# Design review: an antibody Fv against GreA

Target, transcription elongation factor GreA from Dehalococcoides mccartyi: MVEKIPMTASGYKKLEDELSTLKVKRIDVIEEMRLAAMDKDMRENAPYHAAKEQRGQIEGRIKEIEHELKYADVSEYTDTNTSKVNMGSTVKLRDPKNGECCTYTLVSPKEIEPLKGKISASSPIGKAVFNRNKGEQIEIEVPSGTLQYIIEDISF

Starting Fv: VH: EVQLVQSGAEVKKPGESLKISCKGSGYTFTRYWIGWVRQMPGKGLEWMGYIFPSDSDTRYSPSFQGQVTISADKSISTAYLQWSSLKASDTAMYYCAKQRYSNRPFDYWGQGTLVTVSS VL: DIVMTQSPDSLAVSLGERATINCKSSQSVLYSSNAKNYLAWYQQKPGQPPKLLIYHASTRESGVPDRFSGSGSGTDFTLTISSLQAEDVAVYYCQQYYSTPYTFGQGTKVEIK

The predicted pose of the binder on its target:
Amino acid sequence: MVEKIPMTASGYKKLEDELSTLKVKRIDVIEEMRLAAMDKDMRENAPYHAAKEQRGQIEGRIKEIEHELKYADVSEYTDTNTSKVNMGSTVKLRDPKNGECCTYTLVSPKEIEPLKGKISASSPIGKAVFNRNKGEQIEIEVPSGTLQYIIEDISF
Amino acid sequence: EVQLVQSGAEVKKPGESLKISCKGSGYTFTRYWIGWVRQMPGKGLEWMGYIFPSDSDTRYSPSFQGQVTISADKSISTAYLQWSSLKASDTAMYYCAKQRYSNRPFDYWGQGTLVTVSS
Amino acid sequence: DIVMTQSPDSLAVSLGERATINCKSSQSVLYSSNAKNYLAWYQQKPGQPPKLLIYHASTRESGVPDRFSGSGSGTDFTLTISSLQAEDVAVYYCQQYYSTPYTFGQGTKVEIK
């Protein structure tokens, strides 16, 4: 029922830092609302309504982060000789049809950088490689069909 | 330094109410599940339930559902275990403990609160 | 509910010898999405709260001596003390945290013989 949210220790820290920042911003926005509410014409109080909307966005993001932290499945990178793909692993995938290779690093959702090959463990590629060994053949389902790769190398 | 400090030993009679406490310090109290564990004299450990203080999400072992109340006051970083009517069979040591992350076991434990219920 | 069964109930081991404690769960505690066993080992000395030794079946908690090791997967788990020391006299508990209610084994008392 309750889904665990995979992330790294650094990803967890980034969420904590964002949460702290948002809580400070919330204080500022509440003060902006208080000051704006001193205006006698509430029908045309644009500053009040803008601050109220901003507060709603901040509160919503705070709730999202708190939920992610509550259910976080935290892993730490290690410089171990483990042969299995885990959070923080960099995997080299080879297409057996043409020998072309691609490289991905499993990171937390907040560290995703697709152009640099940093993907989540919940992505199609991430799910397919997680906990797999070097040399295993994997299948990745995409809208155009099923792609097949071989895990060429695992590094950390 | 992470600490969980529990309230002192209690001697009670059957039928009395009781609320014992567990104060957390040295960490962000609202971030982690706080659990309660019973140990009857000479017996093993029993998980009673836990609470997530930020939103008061409370989950009980079926054996303790309806028998106790787990609560927290996040403003003073304190979790509680409460009985409305104690029984002699509630005589036990009660520990609070916290999880580091939701996918980890209890890494820090309180010192325990001995509750004795006798007529 | 996942029932945790330990064996033996008590164990006497000479100083410096190996102590082995087994724990069996009635259901698998292997979480398929991360391939981790949600199984912990605790040490409890008289008059003290439990102390976490091992989590995820095989990972030592910080500050735990390396003579303590955990192994196993799925339903069958082992705590090994490779060279028993006098300070290791205690009751040892396994615990699953795979699903609520969390449950403990009945405990294994380890003594010096």

The site centered on target Leu69, Lys70 and Tyr71 at the end of a helix, and Ala72, Asp73 and Val74 in the following strand. CDR-H1 and CDR-H2 surrounded Lys70, CDR-H3 followed the strand and reached Tyr12, and CDR-L1 met Lys4, Asp73 and Phe130.

Antibody residues are marked heavy-chain or light-chain and numbered sequentially along each chain; all others belong to GreA. Every structure and binding outcome here was computed, and none was measured.

## CDR-L1 and CDR-H2 at the rim

The first step changed light-chain serine 33, which grazed Phe130, to isoleucine. Following this mutation, predicted binding was essentially unaltered, and the starting design remained the parent, the best design so far. The Fv adopted a different pose in which the isoleucine found no steady partner, so its extra hydrophobic surface apparently went unused.

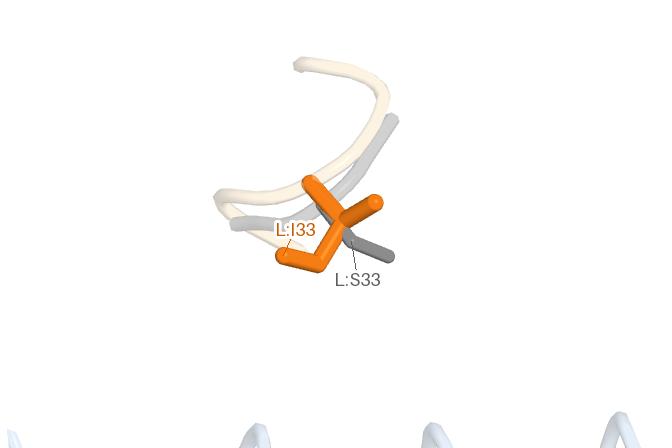
Light-chain serine 33 to isoleucine, with the parent laid onto the new pose; close-ups show old side chains in gray, new ones in orange and target residues in blue, though none is near enough here. Throughout, dashed lines are the polar contacts of just the one model drawn; the text goes by what most predictions agree on, which may be fewer bonds.

The next step paired heavy-chain serine 54 to asparagine with heavy-chain aspartate 57 to glutamate. The serine had brushed Glu66, while the aspartate lay against Lys70 in a salt bridge. The binder with both mutations roughly matched the parent in the prediction and was not kept. The asparagine hydrogen-bonded to Glu66, and the glutamate retained the bridge and bonded to Tyr71. Exposed hydrogen bonds compete with water, which may explain the lack of gain.

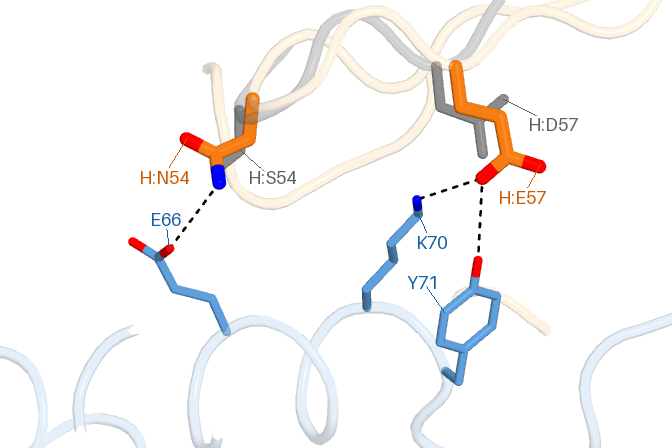
Heavy-chain serine 54 to asparagine and aspartate 57 to glutamate, with target Glu66, Lys70 and Tyr71.

Heavy-chain serine 54 to glycine then accompanied light-chain alanine 35 to aspartate. The serine had only skimmed Glu66, and the alanine Phe130 and Asn131. The pair yielded a binder predicted to grip GreA more firmly, and it became the parent. The glycine made no steady contact, whereas the aspartate formed a salt bridge with Lys84. That charge pairing was a plausible cause, but neither mutation was tested alone.

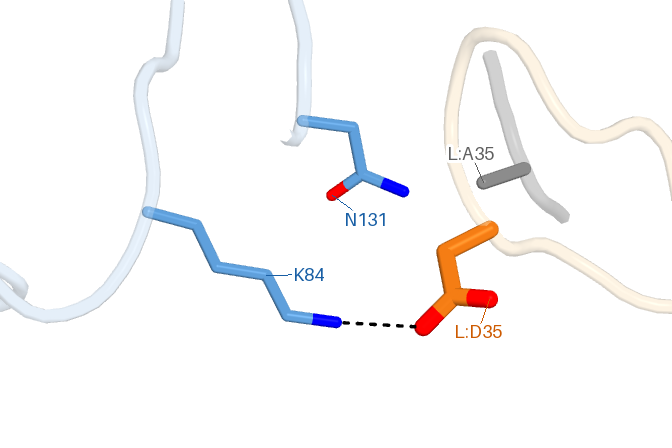
Light-chain alanine 35 to aspartate, with target Lys84 and Asn131.

## The first loop of each chain

Heavy-chain arginine 31 to serine replaced a residue that rested on Tyr12, Glu16 and Leu69 and formed a salt bridge with Glu16. After this mutation, computed binding was about the same, and the parent stayed. The serine touched Glu16 and bonded to Tyr12 through its own backbone, while heavy-chain Tyr32 gained contacts with both, perhaps offsetting the lost bridge.

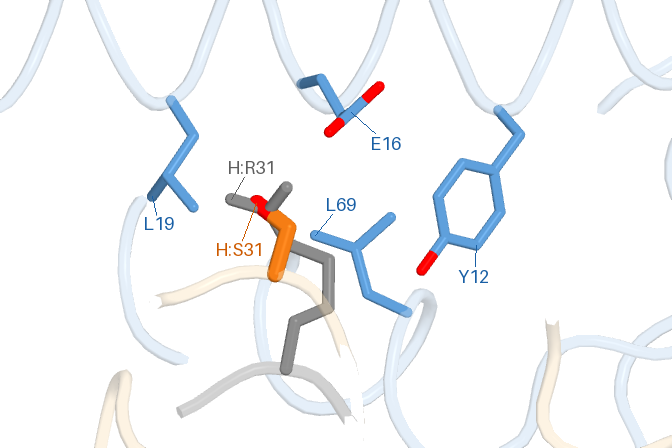
Heavy-chain arginine 31 to serine, with target Tyr12, Glu16, Leu19 and Leu69.

Light-chain tyrosine 31 to aspartate came with light-chain aspartate 35 to alanine. The old residues had leaned on Lys4 and paired with Lys84, respectively. This binder was predicted to perform much like the parent and was set aside. In a different pose, the new aspartate bridged to Lys13 but sat near the like-charged Asp17, and the alanine had no lasting contact. With the pose changed, the tie said little about the original contacts.

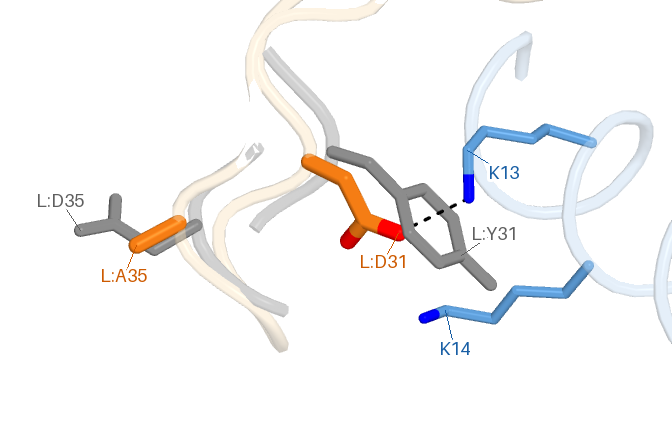
Light-chain tyrosine 31 to aspartate and aspartate 35 to alanine, with target Lys13 and Lys14 and the parent laid onto the new pose.

## Heavy-chain loops facing the helices

Heavy-chain tryptophan 33 to methionine was combined with light-chain aspartate 35 to alanine, replacing a ring against Lys70 and the partner of Lys84. The resulting binder was expected to hold GreA far less firmly than the parent and was dropped. No reliable pose emerged. Losing the broad ring may have mattered, though this step could not separate the two mutations.

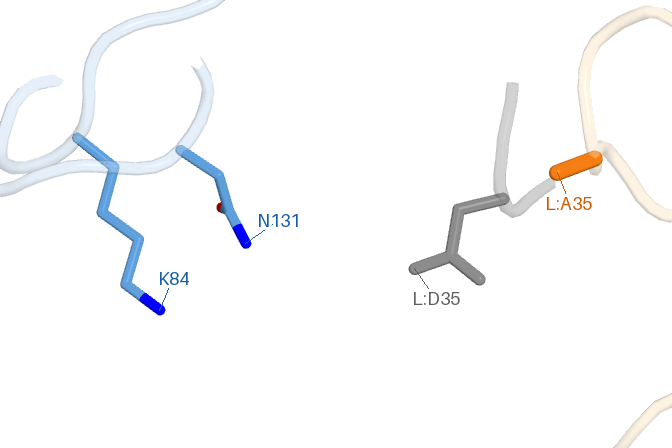
Light-chain aspartate 35 to alanine, with target Lys84 and Asn131.

Another step joined heavy-chain glycine 54 to phenylalanine with light-chain aspartate 35 to alanine. The glycine had lacked a steady partner, and the aspartate had bridged to Lys84. Following these mutations, modelled binding was little changed, so the parent stood. The Fv docked differently, with the phenylalanine against Arg26 and Ile27 and the alanine unengaged. The new packing may have compensated for whatever was lost.

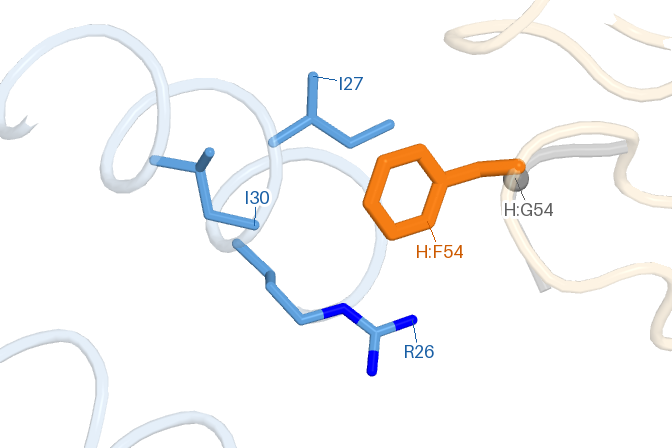
Heavy-chain glycine 54 to phenylalanine, with target Arg26, Ile27 and Ile30 and the parent laid onto the new pose.

Heavy-chain aspartate 57 to serine and light-chain aspartate 35 to alanine replaced the acids paired with Lys70 and Lys84. The binder carrying both fell far short of the parent in predicted binding and was discarded. It had no dependable pose. Since glutamate had been tolerated at heavy-chain position 57, negative charge there seemed important, although the light-chain mutation may have contributed.

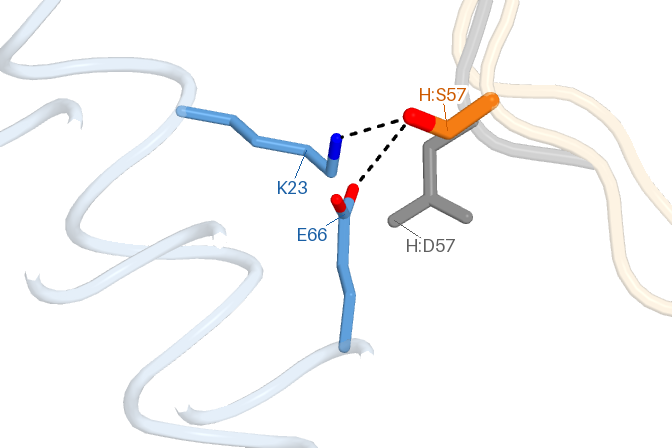
Heavy-chain aspartate 57 to serine, with target Lys23 and Glu66 and the parent laid onto the new pose.

Heavy-chain arginine 31 to asparagine revisited the residue lying across Tyr12, Glu16 and Leu69. It gave a binder with a firmer predicted grip, which became the parent. The asparagine hydrogen-bonded to Glu16, kept touching Leu69 and bonded to Tyr12 through its backbone. Heavy-chain Thr30 gained a hydrogen bond to Lys23, and heavy-chain Tyr32 engaged Tyr12 and Glu16. Serine had also recruited that tyrosine, so the advantage probably lay in asparagine's longer polar reach.

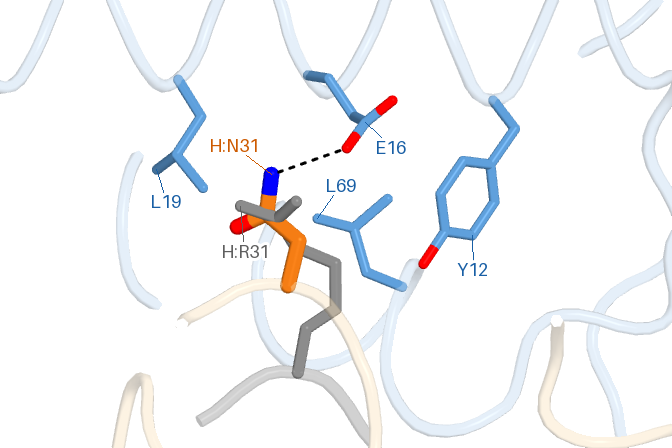
Heavy-chain arginine 31 to asparagine, with target Tyr12, Glu16, Leu19 and Leu69.

Heavy-chain phenylalanine 52, which covered Glu66, Leu69 and Lys70, was next changed to glycine. Following the mutation, predicted binding was sharply reduced, and the parent was retained. The complex could not be modelled with confidence, possibly because removing the ring left a gap against the helix.

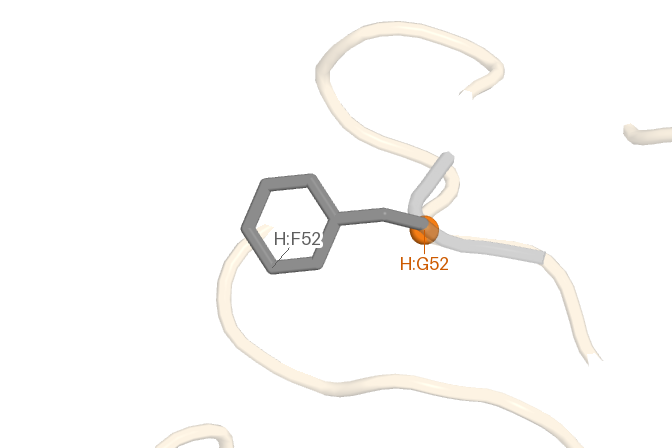
Heavy-chain phenylalanine 52 to glycine, with the parent laid onto the new pose and no target residue near enough to draw.

Heavy-chain tryptophan 33 to glutamine altered a residue that pressed against Lys70 and hydrogen-bonded to its backbone. This binder was computed to underperform the parent by a wide margin and was not kept. The glutamine scarcely reached Lys70, and neighboring contacts with Lys23, Glu16 and Leu69 disappeared. Consistent with the methionine step, a flexible side chain seemed a poor substitute for the rigid ring.

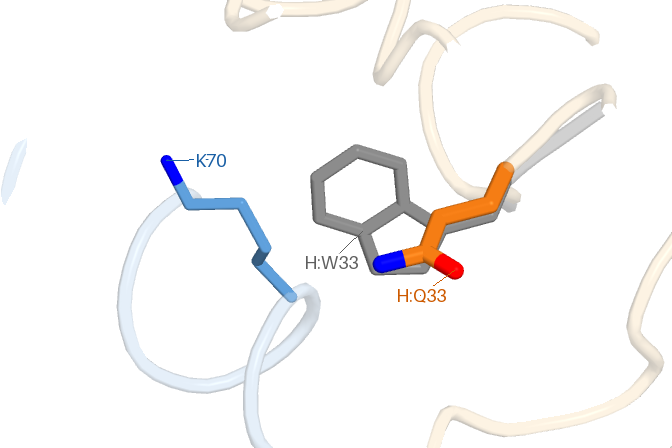
Heavy-chain tryptophan 33 to glutamine, with target Lys70.

Heavy-chain phenylalanine 52 to tryptophan changed the ring over Glu66, Leu69 and Lys70. It yielded a binder predicted to hold slightly more firmly, which became the parent. The tryptophan preserved the packing against Leu69 and Lys70 and added a hydrogen bond to Glu66. CDR-H1 lost some contacts with Lys23, Leu69 and Glu16, which may have limited the gain.

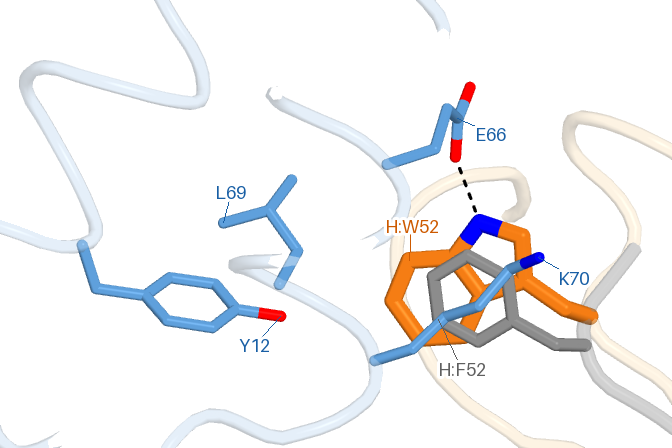
Heavy-chain phenylalanine 52 to tryptophan, with target Tyr12, Glu66, Leu69 and Lys70.

## CDR-H3 along the strand

Heavy-chain asparagine 103 to histidine was paired with light-chain aspartate 35 to serine. The asparagine had hydrogen-bonded to Asp73 and the Val74 backbone, and the aspartate, in this parent, to Asn131. After these mutations, expected binding was reduced, and neither was carried forward. The histidine touched Val2, Lys4 and Asp73 and bonded to the Glu3 backbone, while the serine had no steady partner. Lost hydrogen bonds at either position could have explained the decline.

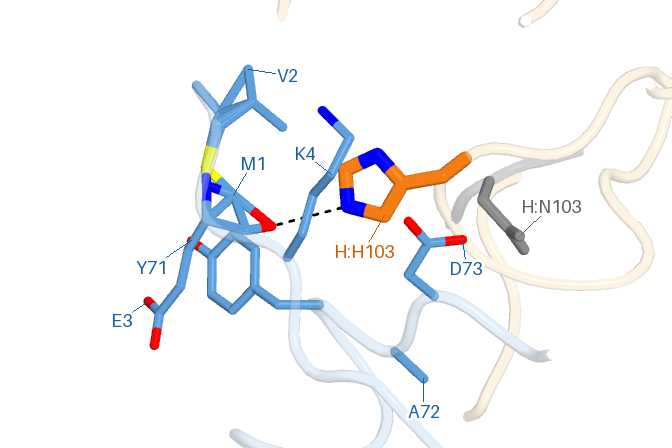
Heavy-chain asparagine 103 to histidine, with target Met1 through Lys4 and Tyr71 through Asp73.

Heavy-chain threonine 30 to glutamate came with heavy-chain tyrosine 101 to phenylalanine. The threonine had lightly touched Lys23, and the tyrosine lay against Tyr12 and Val74. The binder with both underperformed the parent in the prediction and was dropped. The glutamate formed a salt bridge with Lys23 and the phenylalanine kept both contacts, so the local changes did not explain the result. Elsewhere, heavy-chain Asp57 lost its packing against Lys70, and the like-charged heavy-chain Arg59 drew near that lysine.

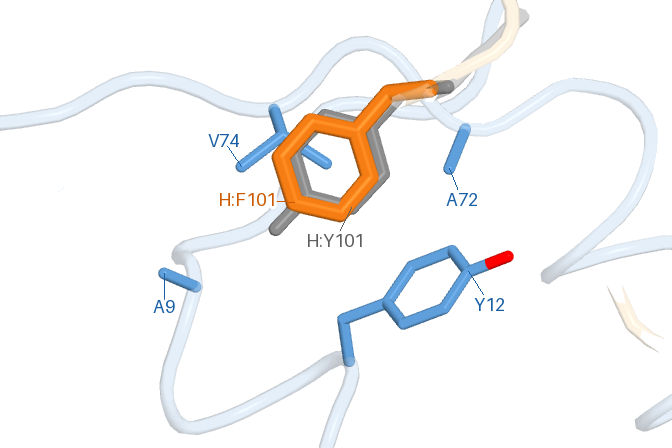
Heavy-chain tyrosine 101 to phenylalanine, with target Ala9, Tyr12, Ala72 and Val74.

## The whole interface

The best design overall: VH: EVQLVQSGAEVKKPGESLKISCKGSGYTFTNYWIGWVRQMPGKGLEWMGYIWPGDSDTRYSPSFQGQVTISADKSISTAYLQWSSLKASDTAMYYCAKQRYSNRPFDYWGQGTLVTVSS VL: DIVMTQSPDSLAVSLGERATINCKSSQSVLYSSNDKNYLAWYQQKPGQPPKLLIYHASTRESGVPDRFSGSGSGTDFTLTISSLQAEDVAVYYCQQYYSTPYTFGQGTKVEIK

It carried heavy-chain Asn31, Trp52 and Gly54 and light-chain Asp35. Its predicted binding was far better than that of the starting design, with moderate confidence in the modelled interface.

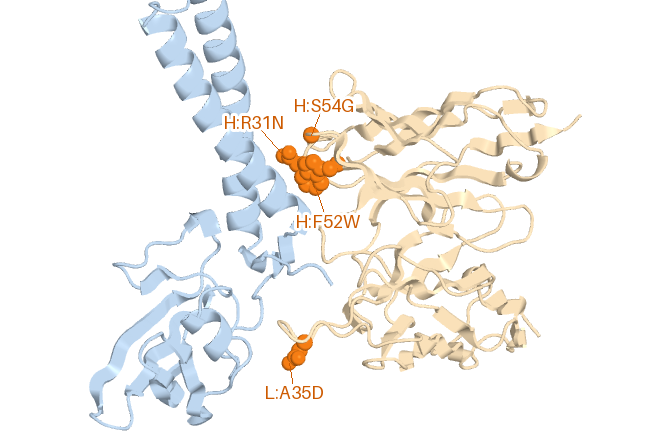
The final complex, with GreA in pale blue, the Fv in pale orange and side chains differing from the start as orange spheres.

The predictions favored enclosing target Lys70 with large aromatics at heavy-chain positions 33 and 52 and acids at heavy-chain positions 55 and 57, although 55 was never varied. They preferred asparagine at heavy-chain position 31, facing Tyr12 and Glu16. Paired mutations gave less direct support to heavy-chain Gly54, to heavy-chain Tyr101 and Asn103 along the strand, and to light-chain Asp35 near Lys84 and Asn131. They argued most strongly against shrinking the rings around Lys70, and cautioned against removing its acidic partner at heavy-chain position 57 or assuming that any added salt bridge would help.